Mutating a minibinder against a Pseudomonas histidine kinase

The target is a histidine kinase from Pseudomonas, possibly a single domain of it: MLNGKEWQQAHPDFFDESQLLLGTCQECLAHLEMISNDQDAVECLLGTLFKLSETADNALIPSTADFARQLRCMLSIDYPNLRLTDEALQTLENCLTLLAWQLELIDPHTGQLLLDDTEQKELLGQLAYTCGQEVSKPVQEQLRS

The starting design is an 88-residue minibinder: SSYFSWLKGPMGEKLARLMEIIVKFHQRNPNDLGLAPRLLPVLRRAKKEAKKGPDADKKELKAMIRYLIKEAKDDPEIRKELEELEAQ

This is the structural model for those sequences.
Amino acid sequence: MLNGKEWQQAHPDFFDESQLLLGTCQECLAHLEMISNDQDAVECLLGTLFKLSETADNALIPSTADFARQLRCMLSIDYPNLRLTDEALQTLENCLTLLAWQLELIDPHTGQLLLDDTEQKELLGQLAYTCGQEVSKPVQEQLRS
Amino acid sequence: SSYFSWLKGPMGEKLARLMEIIVKFHQRNPNDLGLAPRLLPVLRRAKKEAKKGPDADKKELKAMIRYLIKEAKDDPEIRKELEELEAQ
């Protein structure tokens, strides 16, 4: 079992690799904010989230791996017909910011993430709602006032 | 704080306290949509400085504290904690 600095020594490239992958996710999102529904940016984002989840799995950080995987899963449901509203893009930006916070709050000695999953679960719920609301919003609710 | 208990020494303890305040500031202000992206670079800067151990620069610590005091103008509890840290 990894104690003290043993986790970082066993996973020496994790922080640099994950920061690069997260930066790529953030670049993809910045493109989507400028050019709505750019399919190349969507594909890059999905592929990069997959690589980030693999990187976290290999480093034995399951909550970060699960977060990246769940983000990718939610965005993949309607792909290639995915259409991200400004609200969904803002929620996704908040998700990437939380991933960035998670990466900074991993204990390099033990590999433990010192952040509970409360905010992660809240943001995933918001993303699912904004994606579901775009696809499944009932017309009858809009007529009630 | 448990988040940074592995940081030791006088500068390490101050930087750990600063990082705890940054995390607390984030958690206390969930409705300030721009706050988390503005705080993240300061957290990274503090961690980078803490990794220097005995070579950590007191001027860098002071600069981070003063920046955060300005960011905390609407959070008196966080501003008080930053001012107390600055006074040490």

None of these binders has been made or tested, so every structure and outcome is a computed prediction.

1. What do Y3M and A36M do to the starting design? Prediction: this variant ranks far higher. In the binder's second helix, Ala36 only grazes target Thr97 and Trp101, whereas Met36 lies against both, reaches Asn94 and Leu98, and makes a backbone hydrogen bond to Trp101. Binder Met3 keeps the tyrosine's contact with target Leu114. The long, flexible Met36 plausibly fills empty space, though neither mutation is tried alone. Both carry forward in what is now the current lead.

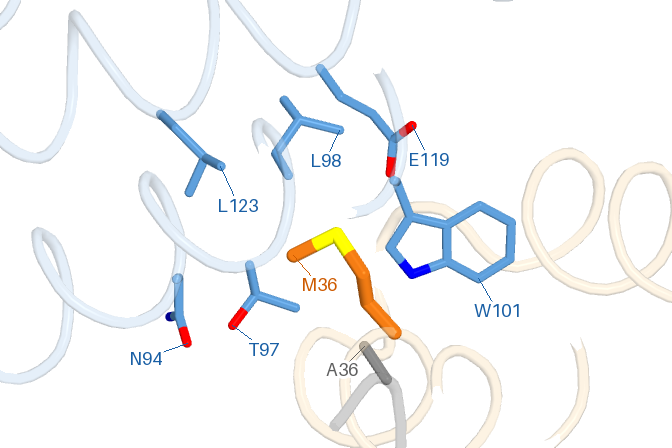
A36M beside target Asn94, Thr97, Leu98 and Trp101, with the old side chain gray, the new one orange and target residues blue. In every panel, a dashed line is a polar contact in that particular model; the text counts only contacts that most of the models share.

2. How does the current lead respond to V23M and L40V? Prediction: it is expected to bind worse, so neither mutation stays. Binder Met23 adds target Trp101 to the valine's contact with Leu105, and binder Val40 still meets target Ala100 and Trp101. However, binder Met36 loses its backbone hydrogen bond and His26 no longer rests against target Glu119, suggesting a disturbed fit nearby.

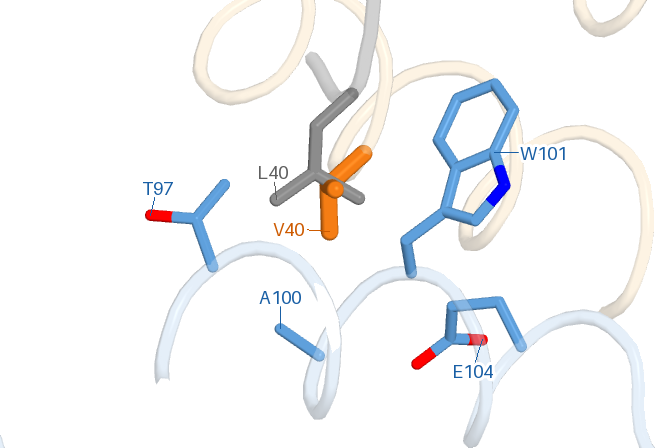
L40V with target Thr97, Ala100, Trp101 and Glu104.

3. What about H26N with L39V? Prediction: modelled binding is far weaker, and the current lead stands. Binder His26 and Leu39 both touch target Trp101, and the histidine also hydrogen bonds to Glu119. The variant cannot be placed reliably on the target, so its contacts are unknown. Shrinking both side chains may leave the tryptophan poorly covered.

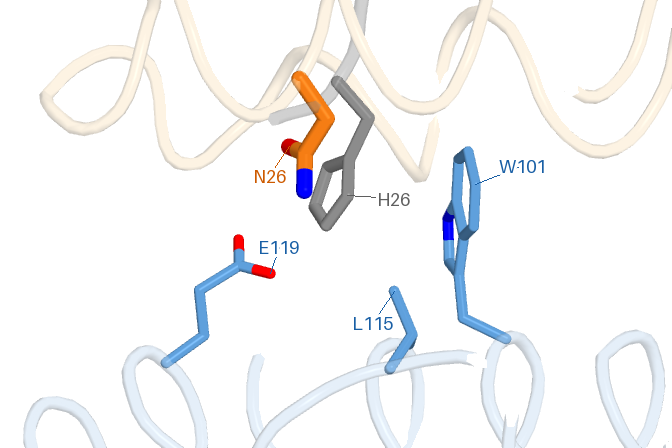
H26N near target Trp101, Leu115 and Glu119, with the variant laid onto the earlier design's pose.

4. What comes of P30R and M64L? Prediction: the variant is expected to bind better. Binder Pro30, in a loop, has no lasting target contact, but Arg30 forms salt bridges with target Asp116 and Glu119 and leans on Thr118. A positive charge beside this acidic patch is the likelier cause, since binder position 64, in the third helix, has no stable contact either way. This variant becomes the current lead.

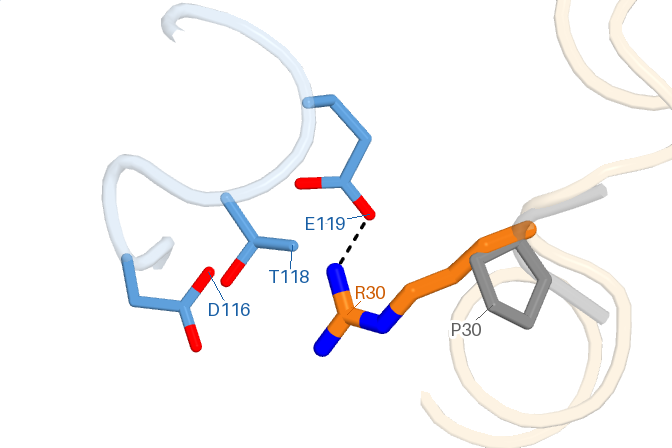
P30R with target Asp116, Thr118 and Glu119.

5. How do H26A and E86L fare? Prediction: computed binding is stronger, and both mutations join the current lead. In the binder's first helix, Ala26 still touches target Trp101 but gives up the histidine's packing and hydrogen bond with Glu119. Binder position 86, in the fourth helix, stays off the interface. The contacts do not explain the gain, but that hydrogen bond appears dispensable here.

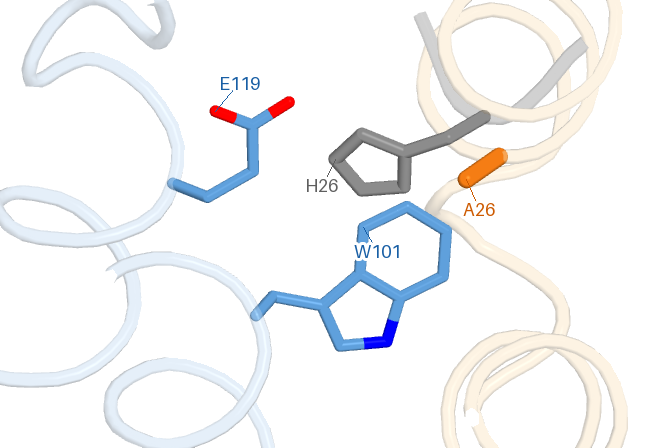
H26A beside target Trp101 and Glu119.

6. What happens with M36I and R44K? Prediction: the variant ranks lower and is dropped. Binder Ile36 touches target Trp101 without the methionine's backbone hydrogen bond. Binder Lys44 still lies against target Glu104 but lacks the arginine's salt bridge. Either loss could matter, and keeping a charge evidently does not guarantee keeping its pairing.

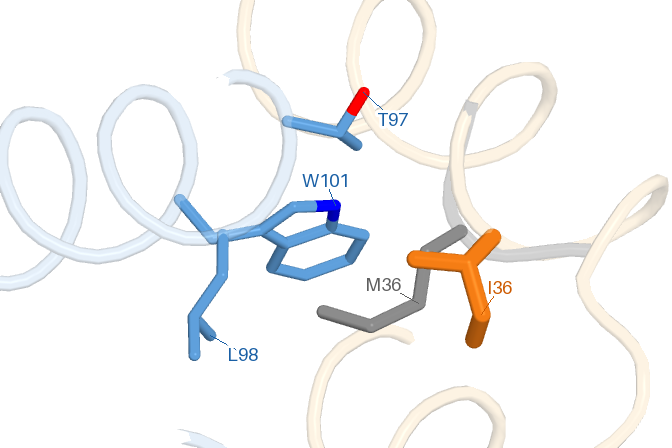
M36I with target Thr97, Leu98 and Trp101.

7. Where do W6V and A26L leave the design? Prediction: it is expected to bind worse, and the current lead is unchanged. Binder Trp6 spreads across a target loop, touching Asp107, Pro108, His109 and Leu114, while Val6 reaches only His109. Binder Leu26 meets target Trp101 as the alanine does, so losing the broad ring is the more visible explanation.

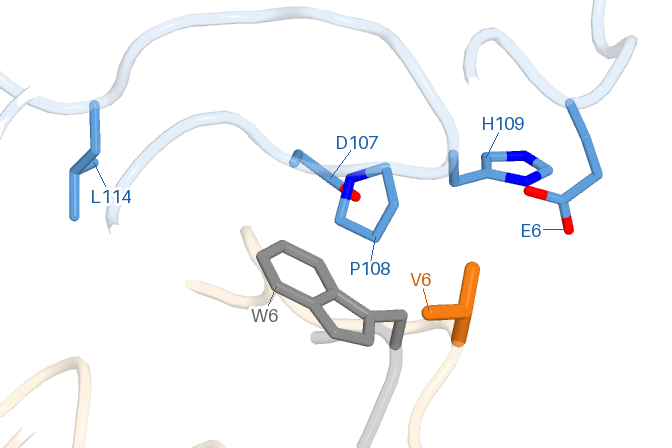
W6V beside target Asp107, Pro108, His109 and Leu114.

8. What do the loop mutations M3I and L33P do? Prediction: modelled binding is weaker, so neither is kept. Binder position 3 touches target Leu114 before and after, and binder position 33 merely brushes target Asn94 in both designs. The contacts offer no explanation, although a branched isoleucine or a rigid proline could restrict the loops.

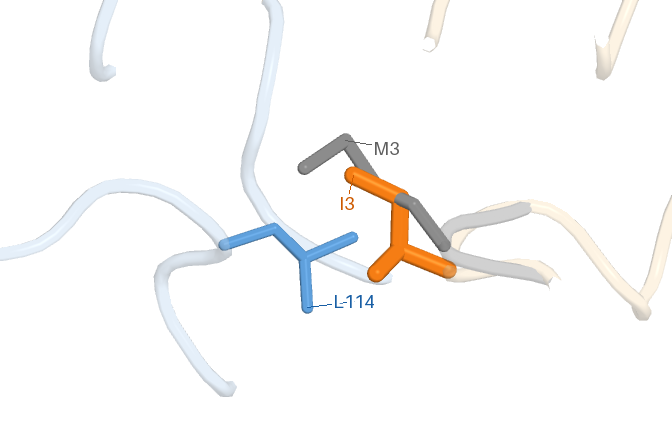
M3I next to target Leu114.

9. How does F4N combine with L39M? Prediction: the variant ranks far below the current lead. Binder Phe4 sits against target Leu105 and Leu114, a greasy surface suited to its ring, whereas polar Asn4 only skims His109. Binder Trp6 also loses target His109. Binder Met39 keeps target Trp101 and Gln27 gains target Leu115, so the loop may be where the cost lies.

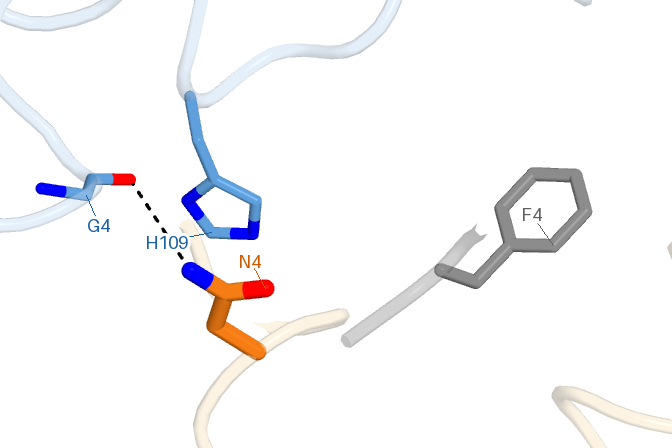
F4N near target Gly4 and His109, with the old binder laid onto the new pose.

10. What follows from L33D and L39Y? Prediction: expected binding is much weaker, and the pair is set aside. Binder Asp33 loses the leucine's faint contact with target Asn94. Binder Tyr39 still meets target Trp101, and binder Gln27 gains a hydrogen bond to target Glu119. These modest changes hardly explain the drop, though the new charge or bulkier ring may fit poorly.

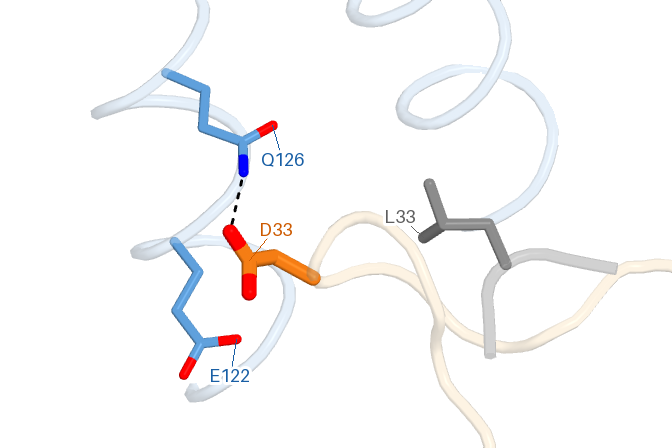
L33D near target Glu122 and Gln126, with the old binder laid onto the new pose.

11. What if the second helix carries M36Q and L43V? Prediction: the variant ranks lower and goes no further. Binder Gln36 keeps the backbone hydrogen bond to target Trp101 but loses the methionine's packing there. Binder Val43 retains target Trp101 and Glu104 but, unlike leucine, falls short of Leu105. Both mutations remove nonpolar contact, which probably accounts for the result.

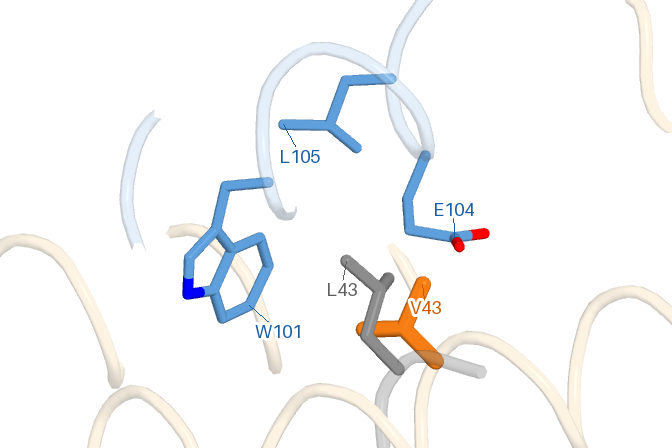
L43V with target Trp101, Glu104 and Leu105.

12. How do F4M and P37Q compare with the current lead? Prediction: computed binding is far weaker. Binder Met4 has no stable contact where phenylalanine covers target Leu105 and Leu114, and binder Trp6 loses Leu114 too. Binder Gln37 trades the proline's contact with target Thr97 for a hydrogen bond to Glu93, while binder Leu33 picks up Thr97. Hydrophobicity alone may not suffice at position 4.

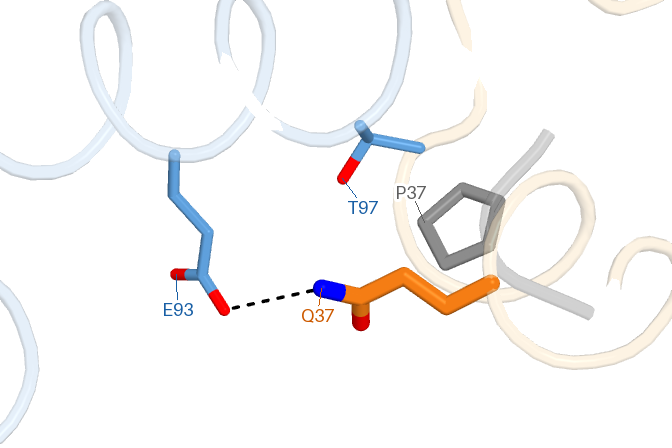
P37Q beside target Glu93 and Thr97.

13. And F4V with P37A, at the same positions? Prediction: the variant ranks far lower and is discarded. Binder Val4 holds neither target leucine, and binder Ala37 only grazes target Thr97 and Trp101. The binder shifts, its Met3 leaving target Leu114 and its Trp6 leaving Asp107 and Pro108, although Arg30 gains a salt bridge to target Asp116. Binder Phe4 may help seat its whole loop.

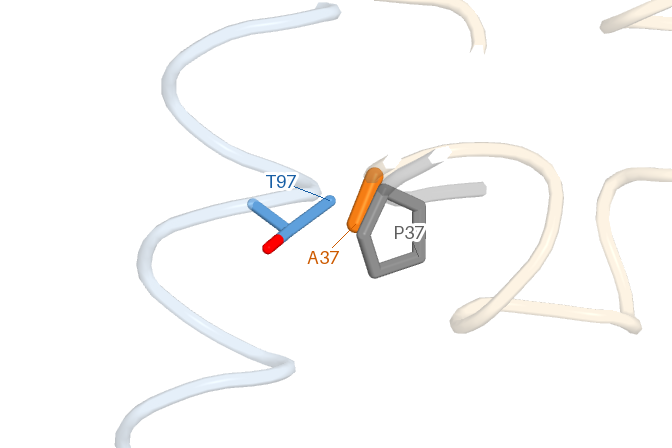
P37A next to target Thr97.

14. What is the effect of M36Q and P37K? Prediction: the variant is expected to bind worse than the current lead. Binder Gln36 replaces packing against target Trp101 with another hydrogen bond, and binder Lys37 swaps target Thr97 for a salt bridge to Glu93. Binder Phe4 and Trp6 also lose some contacts. The new polar links seem not to repay the lost packing.

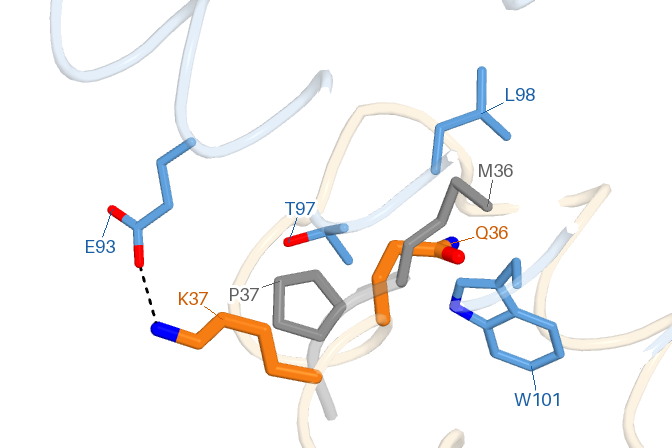
M36Q and P37K with target Glu93, Thr97, Leu98 and Trp101.

15. How does the design take M36N and L40M? Prediction: modelled binding is much weaker, so both are left behind. Short, polar binder Asn36 scarcely reaches target Trp101 and lacks the backbone hydrogen bond, while binder Met40 keeps target Ala100 and Trp101. Binder Ile22 also loses Trp101. Disrupted packing around that ring is a plausible cause, despite new contacts from binder Leu33 and Leu35.

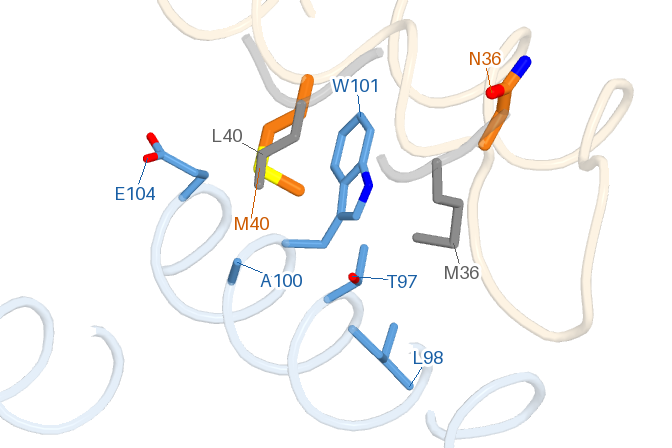
L40M and M36N with target Thr97, Leu98, Ala100, Trp101 and Glu104.

16. What do W6S and K47H bring? Prediction: the variant ranks far lower, leaving the current lead in place. Binder Ser6 hydrogen bonds to target Asp107 and touches His109, but loses the tryptophan's reach to Pro108 and Leu114. Binder His47 hydrogen bonds to target Glu104 and touches Phe15, but lacks the lysine's salt bridge to Glu104. The binder also shifts, and either loss could contribute.

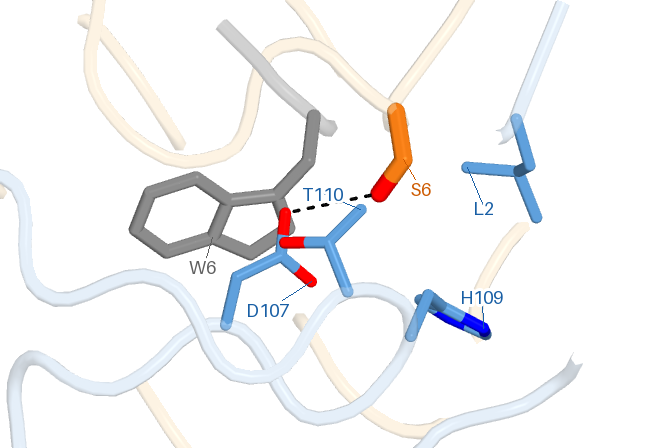
W6S near target Asp107, His109 and Thr110, with the old binder laid onto the new pose.

17. What if K47H is paired with V23L? Prediction: this variant is expected to bind far worse and is not kept. Binder Leu23 touches target Trp101 instead of the valine's partner, Leu105. Binder His47 hydrogen bonds to target Glu104 but loses the lysine's salt bridge and its bond to that residue's backbone. Shorter and mostly uncharged, histidine may be a poor substitute, though it is never tried alone.

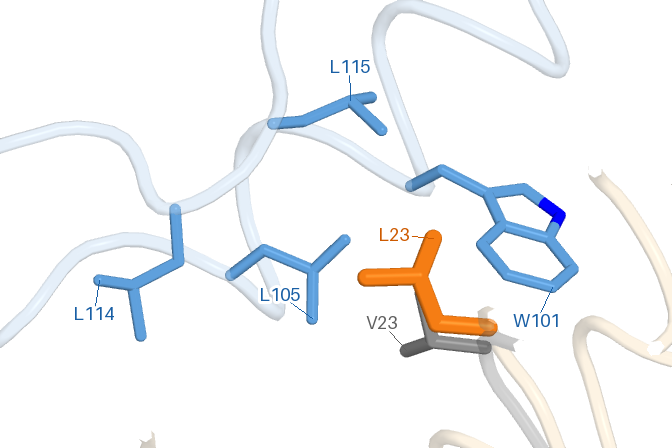
V23L with target Trp101, Leu105, Leu114 and Leu115.

18. How do W6Y and L40M play out? Prediction: computed binding is far weaker than the current lead's. Binder Tyr6 keeps target Asp107, Pro108 and His109 but misses Leu114, which the larger tryptophan reaches. Binder Met40 adds target Glu104 to the leucine's contacts. The smaller ring may be responsible, but L40M also appears in variant 15 and could share the cost.

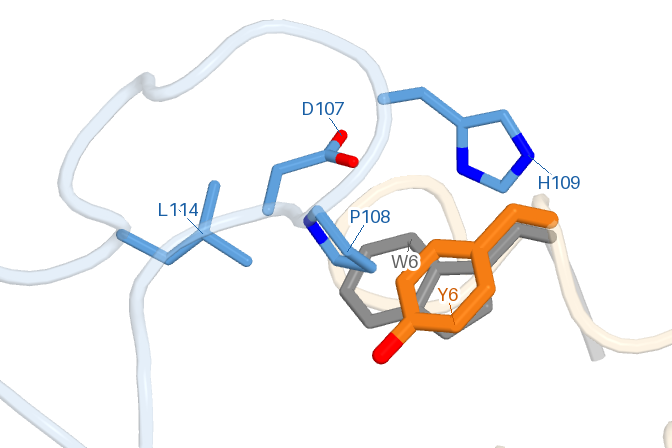
W6Y beside target Asp107, Pro108, His109 and Leu114.

The best design overall is variant 5, which carries Y3M, H26A, P30R, A36M, M64L and E86L. It is predicted to bind far better than the starting design, and its interface is modelled with confidence.

Its sequence is: SSMFSWLKGPMGEKLARLMEIIVKFAQRNRNDLGLMPRLLPVLRRAKKEAKKGPDADKKELKALIRYLIKEAKDDPEIRKELEELLAQ

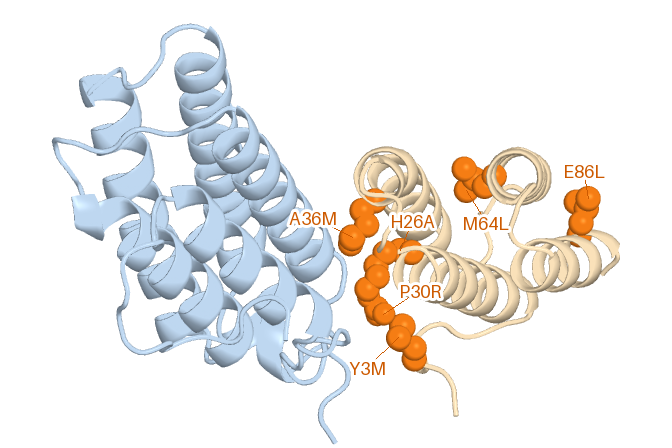
The whole final complex, with the target pale blue, the binder pale orange and side chains that differ from the start as orange spheres.

Against this target, the predictions favor a nonpolar cradle around target Trp101, built from binder Ile22, Ala26, Met36, Leu39, Leu40 and Leu43. Binder Val23 and Pro37 extend it to target Leu105 and Thr97, respectively. Position 36 appears to suit a long, unbranched hydrophobic side chain, while a small one is enough at 26.

They also favor large aromatic rings in the binder's N-terminal loop, with Phe4 on target Leu105 and Leu114, and Trp6 across target Asp107, Pro108, His109 and Leu114. Binder Met3 adds to the cover on Leu114. Positive side chains complete the interface: binder Arg30 pairs with target Glu119, and binder Arg44 and Lys47 with target Glu104.

The predictions disfavor smaller residues at binder positions 4 and 6, polar ones at 36, replacing Pro37 or the cradle's leucines, and giving up the salt bridges to target Glu104. Because every mutation comes with a partner, these preferences are inferences, best supported where several variants agree.